Target, a VOC domain-containing protein: MDLFAGIPVTDLSRSAAWFDKLLGEVATFDPNDTERVWTLTDHAYVYAVVAPDDAGHGRATLFVDNLDEFLEAAAGRGVEPESSETYDNGVRKTIFRDPDGNEVGIGGGPTPENS

Starting nanobody, numbered sequentially along its chain: EVQLVESGGGLVQPGGSLTLSCAASGSDSRIVVAAWYRQAPGKKRELVAGIFFDGRTNYMDSVKGRFTISRDNAKNSVYLQMNSLRAEDTAVYYCAALVSGSGSRLYWGQGTLVTVSS

Predicted starting complex, target first:
Amino acid sequence: MDLFAGIPVTDLSRSAAWFDKLLGEVATFDPNDTERVWTLTDHAYVYAVVAPDDAGHGRATLFVDNLDEFLEAAAGRGVEPESSETYDNGVRKTIFRDPDGNEVGIGGGPTPENS
Amino acid sequence: EVQLVESGGGLVQPGGSLTLSCAASGSDSRIVVAAWYRQAPGKKRELVAGIFFDGRTNYMDSVKGRFTISRDNAKNSVYLQMNSLRAEDTAVYYCAALVSGSGSRLYWGQGTLVTVSS
């Protein structure tokens, strides 16, 4: 099973720059001038798609092995979360907001032993 | 190792047709998303046509109605049918694809020359 998660945006160049900073050095591909694909795993991809009527209403959550490393790297590239939360079971989730207002959550376990 | 193998280029007269092929080699490889690019001498490489994982296609304006991109998942291949060729279509055509099954990576073919000349 493969996942392609579409995030609706208004301007591909602006949004691609933001997602590049969030996700870092991953394989990317522009199959056309209105979409850009980022590789998350061999079976999971996120793409930005120009769809002005839906832009800003997207929501996706990615779980990563080491949340602290992800957050540190993203901050080093100039992107920081809008908010963060730790749930009762110790799971942490941070919320990033893209240029159109779409929600991209990055979550992870509470300790190195869980990653 | 995965390779994209292109074929179908050549010399053709204006108004003629060619079919370009792009096949991903290697066991367990699968073309996920693909596109054809072209580069004429002295010009920047440009996107010609793309085909997405769900079969959606798109084309640059100057080739709409003349070119058709398609895929055959059983043969792990992508095609570009080029009809009503014009001199300005002369370029090296490249296949590019995200290929799964050996670590998802972007691959490029070596390029195939298409010359449209009387």
């Amino acid at each position: 099973m493969d996942l392609f998660a579409g995030i609706p945006v208004t301007d591909l160049s602006r949004s691609a720059a933001w997602f590049d900073k969030l996700l870092g050095e991953v394989a990317t591909f522009d199959p056309n001038d209105t979409e850009r694909v980022w590789t998350l795993t061999d079976h999971a991809y996120v793409y930005a798609v120009v769809a002005p009527d839906d832009a800003g209403h997207g929501r996706a959550t990615l779980f990563v092995d080491n949340l602290d490393e992800f957050l540190e790297a993203a901050a080093g590239r100039g992107v920081e979360p809008e908010s963060s939360e730790t749930y009762d079971n110790g799971v942490r989730k941070t919320i990033f907001r893209d240029p159109d207002g779409n929600e991209v959550g990055i979550g992870g376990g509470p300790t190195p032993e869980n990653s | 190792e995965v390779q994209l193998v292109e074929s179908g280029g050549g010399l053709v007269q204006p108004g003629g047709s060619l079919t370009l092929s792009c096949a991903a080699s290697g066991s367990d490889s699968r073309i996920v998303v693909a596109a054809w690019y072209r580069q004429a001498p002295g010009k920047k490489r440009e996107l010609v046509a793309g085909i997405f994982f769900d079969g959606r296609t798109n084309y640059m304006d100057s080739v709409k109605g003349r070119f058709t991109i398609s895929r055959d998942n059983a043969k792990n291949s992508v095609y570009l049918q080029m009809n009503s060729l014009r001199a300005e279509d002369t370029a090296v055509y490249y296949c590019a694809a995200l290929v799964s099954g050996s670590g998802s990576r972007l691959y490029w073919g070596q390029g195939t020359l298409v010359t449209v000349s009387s």

All structures and outcomes here were computed by prediction, and none was measured in an experiment.

Trial 1 made the edit F52T in CDR2, and predicted binding improved. The phenylalanine had lain against target P31, E35, V37 and Y47, whereas threonine kept only the contact with P31. Since fewer contacts gave a better result, the ring may have been crowding this patch, which a short side chain could meet more comfortably. F52T was carried forward, and this variant became the parent for the next trial.

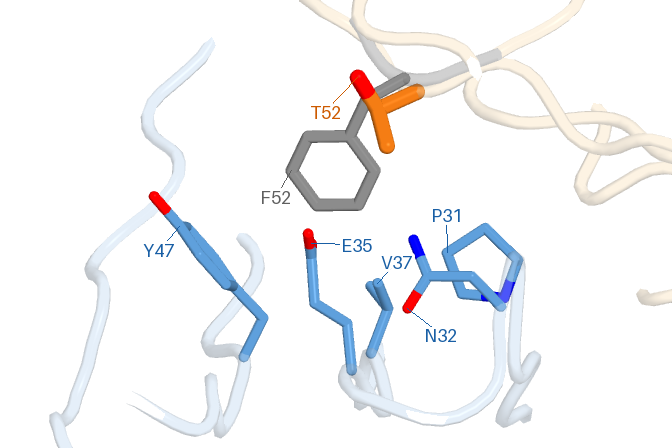
F52T is shown beside target P31, N32, E35, V37 and Y47, with the old side chain gray, the new one orange and target residues blue. The close-ups each come from a single predicted structure, whose polar contacts are dashed; some don't hold up in repeat predictions, and the text doesn't count them.

In trial 2, with A96G and G101Y in CDR3, the complex was predicted to be about as stable as before. Removing the methyl group at binder position 96 left only a glancing contact with target F29. Binder G101 had grazed target D42, and the tyrosine found no lasting partner. Elsewhere, binder V33 gained contact with target V37, while binder R30 lost a hydrogen bond to target H43. The edits may have been individually neutral or may have offset each other, and neither was kept.

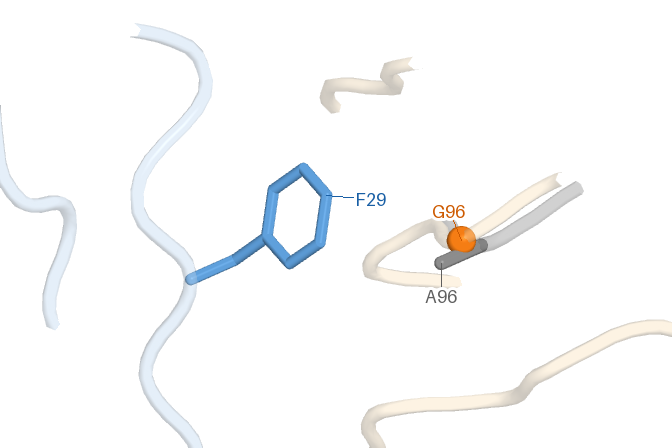
A96G is shown beside target F29.

In trial 3, predicted affinity after G50L stood far below that of the parent. This CDR2 glycine had only brushed target P31, and the variant could not be placed reliably on the target. A plausible reading is that the absence of a side chain let the target's loop approach, leaving no room for leucine. G50 stayed.

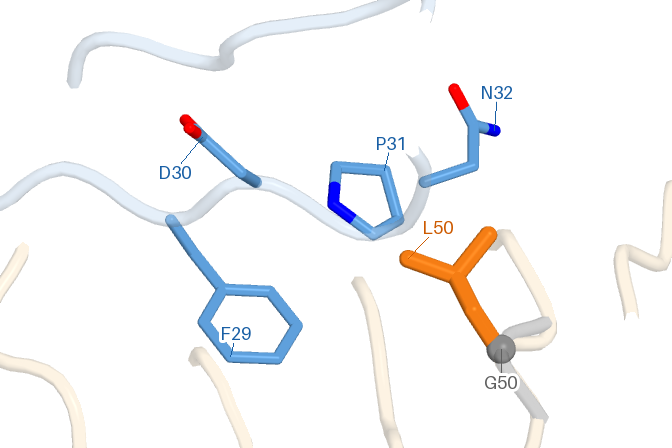
G50L is laid onto the parent's pose, near target F29, D30, P31 and N32.

Trial 4 combined R30G in CDR1 with G103V in CDR3, giving a variant modelled as a far weaker binder. In the parent, R30 had formed a salt bridge with target D2 and hydrogen bonds to target H43 and the backbone of D42. Binder G103 had also bonded to D42, through its own backbone. No dependable binding arrangement emerged for the variant, so the loss of charge and the loss of glycine's flexibility both remained possible causes. Both edits were dropped.

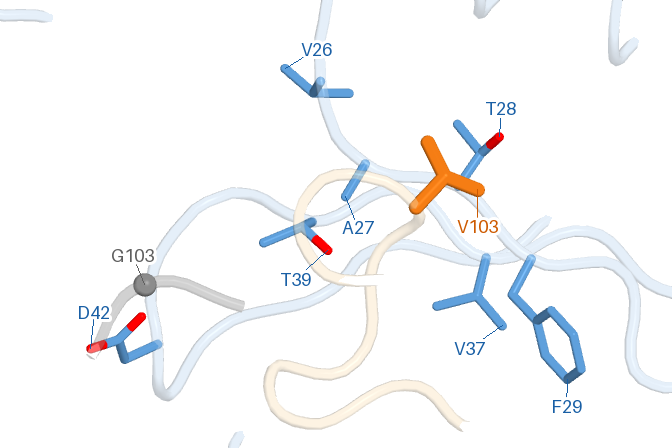
G103V is laid onto the parent's pose, with target residues including F29, T39 and D42.

The edit in trial 5, L106V in CDR3, probably improved binding, and the computed gain was large. Both side chains rested against target F29. Binder V33 gained contact with target V37 as binder L98 lost it, and binder R30 lost its hydrogen bond to target H43. The shorter valine may have let the binder settle better around F29, though the contacts did not explain the size of the gain. L106V joined the parent.

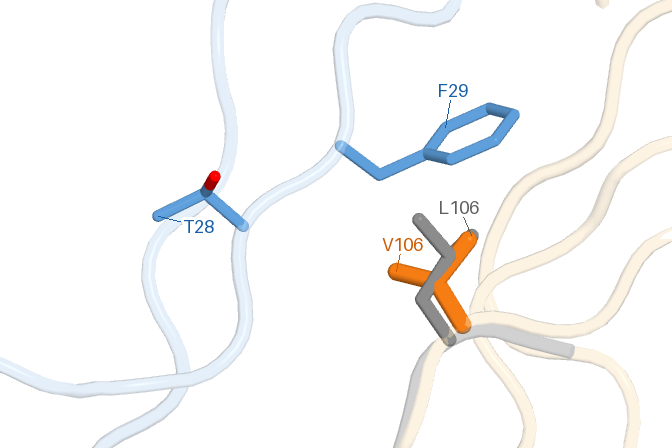
L106V is shown beside target T28 and F29.

Trial 6 made the edit S104H in CDR3, and predicted binding worsened. Serine had sat against target T39, bonding to target D42 and Y45 through its hydroxyl and to D42 through its backbone. Histidine held no steady contact. Binder L98 also lost target Y45, and binder G103 lost its bond to D42, suggesting that the ring did not fit the small polar site and displaced the loop. S104 was retained.

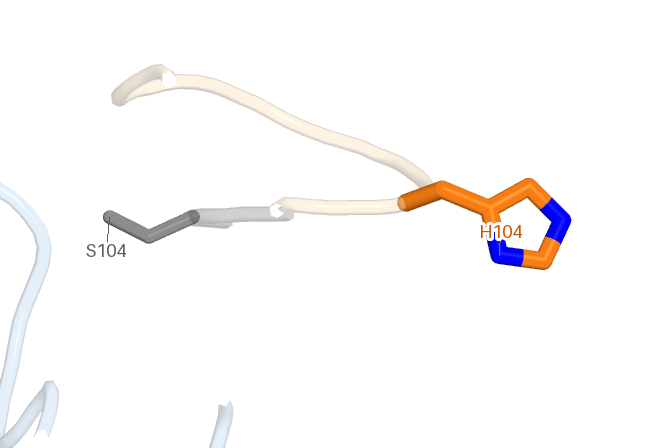
S104H is shown with the parent laid onto the variant's pose and no target residue close enough to draw.

In trial 7, with A96W and S102Y in CDR3, the complex was expected to be far less stable. Binder A96 had touched target F29, and the backbone of binder S102 had bonded to target D42. The variant had no trustworthy placement. Tryptophan could well have overfilled the space beside F29, but this trial alone could not separate the two edits. The parent was unchanged.

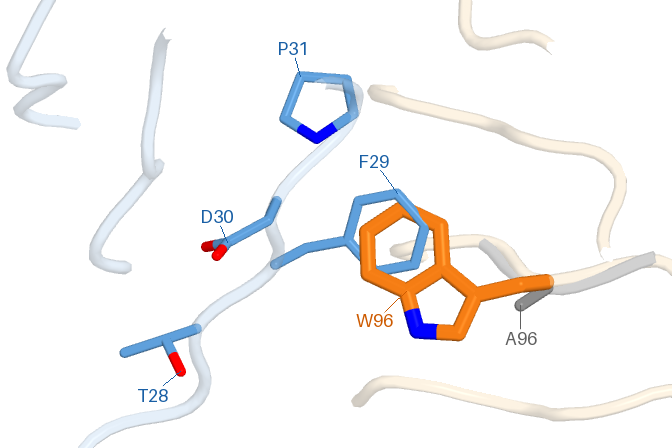
A96W is laid onto the parent's pose, near target T28, F29, D30 and P31.

In trial 8, computed affinity after A35I fell far below the parent's. The CDR1 alanine had met target F29, and isoleucine reached both F29 and P31. Around it, binder V33 exchanged target V37 for F4 and P31, and binder S100 gained a hydrogen bond to target D2. Binder V32 lost target Y45, and binder R30 lost its bond to the backbone of target D42. The added bulk appeared to shift CDR1 out of a better fit, and the edit was discarded.

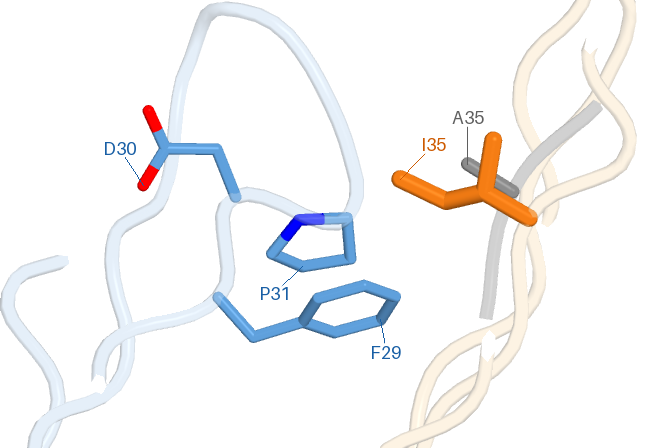
A35I is shown beside target F29, D30 and P31.

Trial 9 paired N58S in CDR2 with S102Y in CDR3, and the variant was a stronger predicted binder than the parent. Serine preserved the contact with target N32, and tyrosine preserved the bond from the binder's backbone to target D42. The backbone of binder G101 gained a bond to D42 as well, which may have secured the loop. Neither edit could be credited alone, but the tolerance of S102Y here pointed to A96W as the likelier problem in trial 7. Both N58S and S102Y were carried forward.

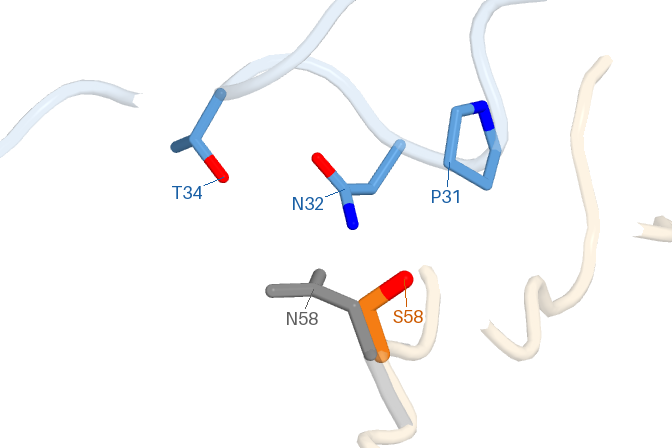
N58S is shown beside target P31, N32 and T34.

The edits in trial 10, V33L in CDR1 and T52Y in CDR2, were predicted to impair binding severely. Leucine touched target F29 and V37, as valine had. Tyrosine kept target P31 and added packing and a hydrogen bond with target E35, while binder S58 gained a bond to the backbone of P31. These additions did not explain the decline. An aromatic ring at binder position 52 had also been disfavored in trial 1, although V33L could have contributed. Neither edit was kept.

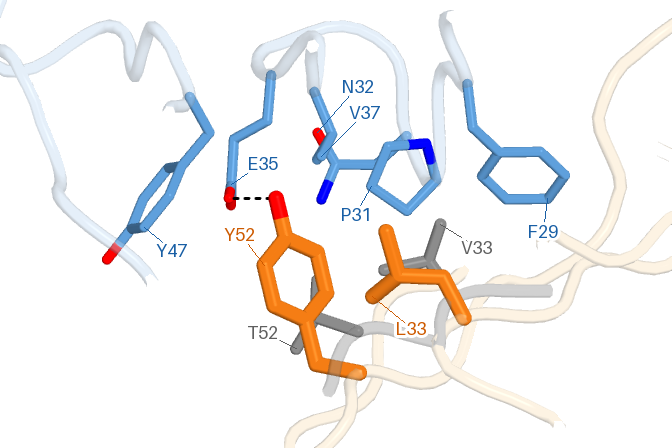
T52Y and V33L are shown with target F29, P31, N32, E35, V37 and Y47.

Trial 11 made the edit V32L in CDR1, and modelled binding worsened. Both residues lay against target F4 and Y45. Binder S104 gained packing against Y45, but the backbone of binder G103 lost its bond to target D42. The longer side chain still suited the aromatic patch chemically, yet it may have disturbed CDR3 nearby. V32 stayed.

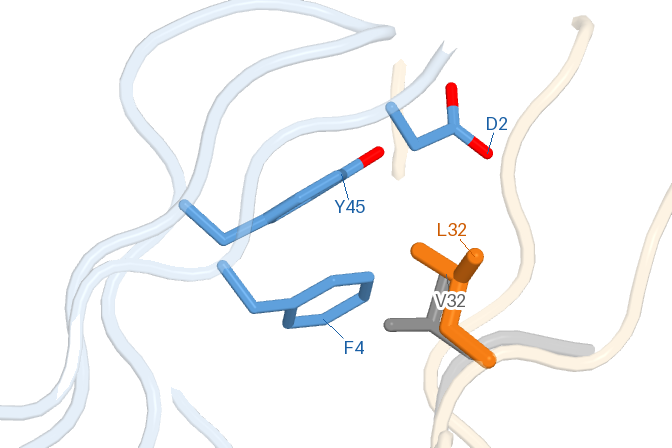
V32L is shown beside target D2, F4 and Y45.

In trial 12, once the binder acquired V33I, the predicted complex was less stable. Isoleucine retained valine's contacts with target F29 and V37, and binder S58 gained a hydrogen bond to the backbone of target P31. The contacts offered no clear cause. Taken with trial 10, the result suggested that this CDR1 position had little room for even one more carbon, and valine remained.

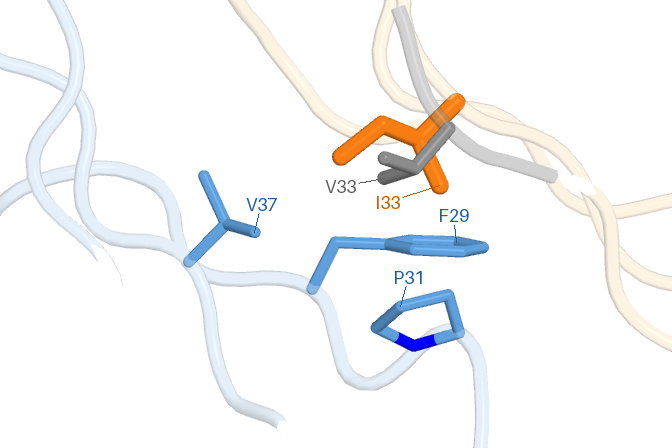
V33I is shown beside target F29, P31 and V37.

In trial 13, expected affinity after G103L stood below that of the parent. The glycine's backbone had bonded to target D42, whereas leucine made no persistent contact, and binder G101 lost its own bond to D42. Glycine can adopt backbone angles that are costly for other residues, and this stretch of CDR3 may have needed them. That reading also fitted G103V in trial 4. The edit was dropped.

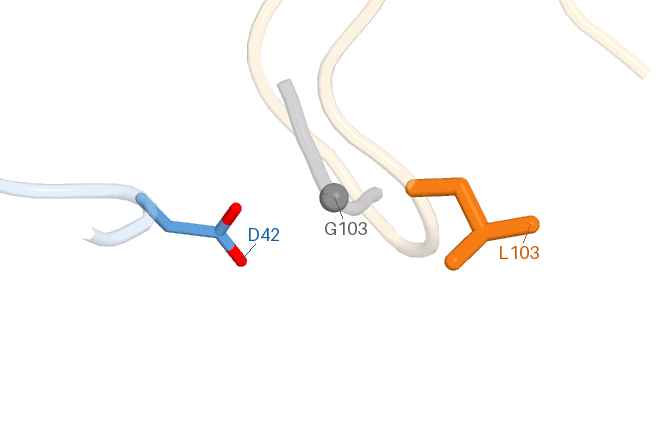
G103L is shown beside target D42.

Trial 14 combined R30L in CDR1 with F53S in CDR2, producing a far weaker binder in the prediction. Arginine had engaged target D2 and H43, and phenylalanine had rested on target F4 and Y47. Neither replacement held a contact. Binder V32 also lost target Y45, while binder G103 lost its bond to target D42 and binder G101 switched to that residue's backbone. New contacts from binder V33 to target F4 and binder S100 to target D2 evidently did not compensate. Either edit could have driven the loss, and neither was kept.

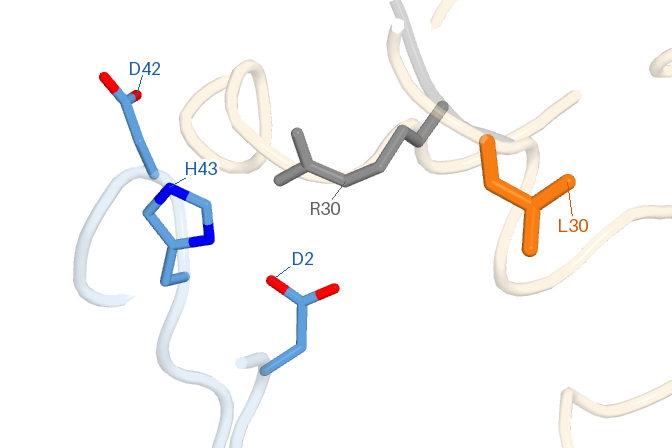
R30L is shown with target D2, D42 and H43.

The edit in trial 15, R30Y, probably impaired binding, with a large computed loss. The salt bridge to target D2 and the hydrogen bond to target H43 disappeared, and tyrosine found no stable partner. With no other contacts changing, this was the clearest sign that the long, positively charged side chain mattered in itself. R30 was retained.

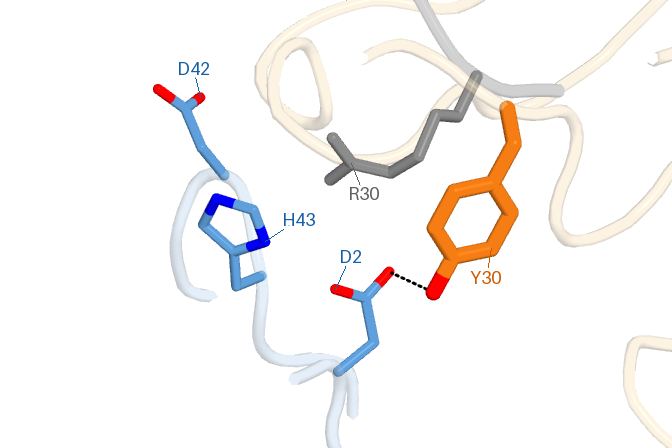
R30Y is shown with target D2, D42 and H43.

Trial 16 made the edit S104N, and predicted binding declined. Asparagine still touched target T39 and bonded to target D42, adding packing against D42 and a bond to the backbone of target T41. However, the bond to target Y45 was gone, as were those from the backbones of binder residues 101, 103 and 104 to D42. As with histidine, a larger polar residue seemed to disrupt the network around serine. S104 stayed.

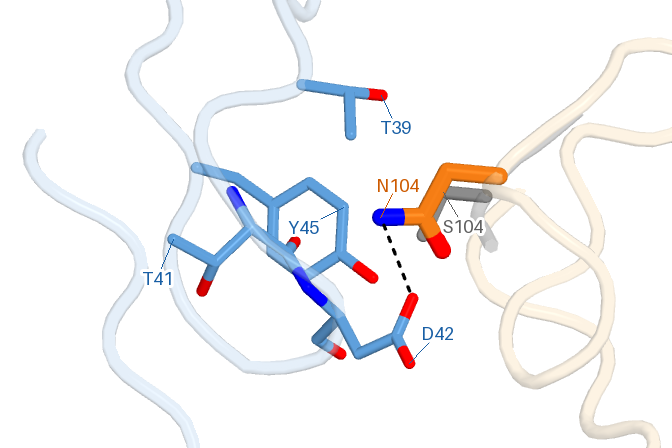
S104N is shown beside target T39, T41, D42 and Y45.

In trial 17, with I51M in CDR2, the complex was modelled as less stable. Both residues only skimmed target P31, so the effect was probably indirect. Binder G101 and S104 lost their backbone bonds to target D42, and S104 lost target T39. Binder V33, L98 and S100 gained contacts with target F4, V37 and D2, respectively. Methionine may have altered the nanobody's internal packing and thus its seating. The edit was not kept.

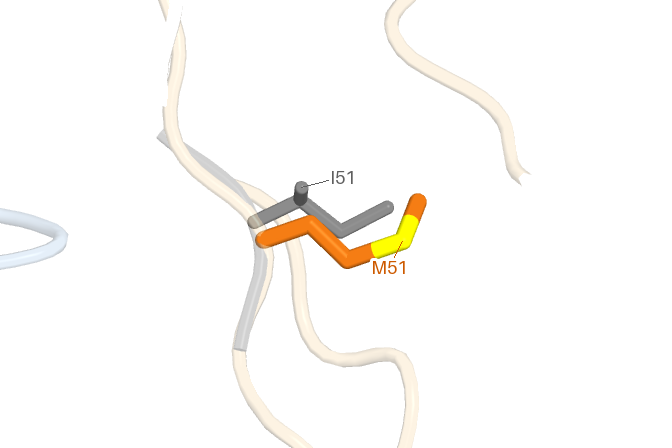
I51M is shown with no target residue close enough to draw.

In trial 18, predicted affinity after R30G and L98A stood far below the parent's. Binder R30 had held target D2 and H43, while L98 in CDR3 had spanned target F29 and Y45. The variant's position on the target was too uncertain to interpret. Trial 15 suggested that losing arginine could suffice for such a drop, so the cost of L98A remained unknown. Both edits were discarded.

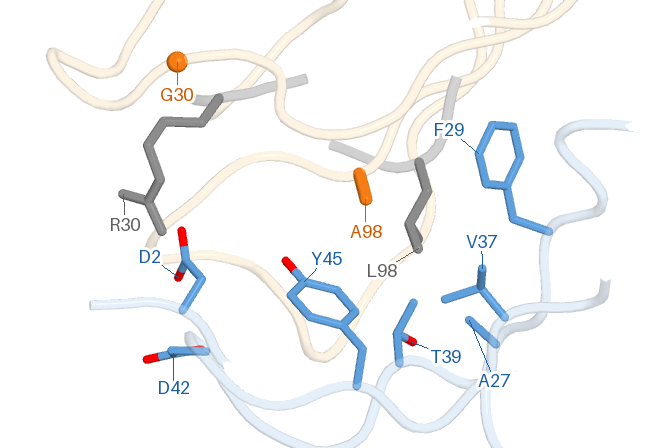
L98A and R30G are shown with target residues including D2, F29, D42 and Y45.

The best design overall came from trial 9. It carried F52T, N58S, S102Y and L106V, and was predicted to bind far better than the start, with a confidently modelled interface.

Final design: EVQLVESGGGLVQPGGSLTLSCAASGSDSRIVVAAWYRQAPGKKRELVAGITFDGRTSYMDSVKGRFTISRDNAKNSVYLQMNSLRAEDTAVYYCAALVSGYGSRVYWGQGTLVTVSS

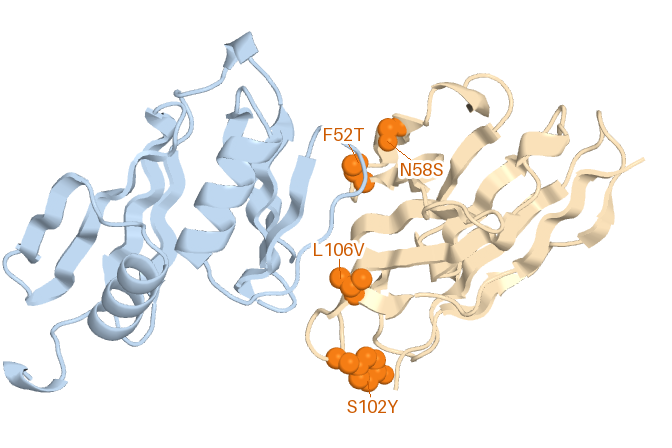
The whole final complex is shown with the target pale blue, the binder pale orange and the side chains that differ from the start as orange spheres.

The predictions favored a binder that surrounded target F29 with modestly sized nonpolar side chains: V33, A35, A96, L98 and V106. Valine did better than leucine at 106, and isoleucine was disfavored at both 33 and 35. Against target P31 and N32, the favored binder residues were also small, namely G50, T52 and S58, although the last was never tested alone. The target's aromatic patch of F4, Y45 and Y47 was met by binder V32 and F53, with valine preferred to leucine and the contribution of F53 not isolated.

On the polar side, the predictions favored arginine at binder position 30, facing target D2 and H43, and a CDR3 loop that offered the backbone of residues 101 to 104 to target D42, with glycine at 103 and serine at 104. Binder R56 paired with target E35 and binder L47 touched target N32, but neither was varied. The changes to avoid were removing the charge at binder position 30, replacing I51 with methionine, and adding bulk at the binder's small positions near target F29, P31 and T39, even where a larger residue made more contacts.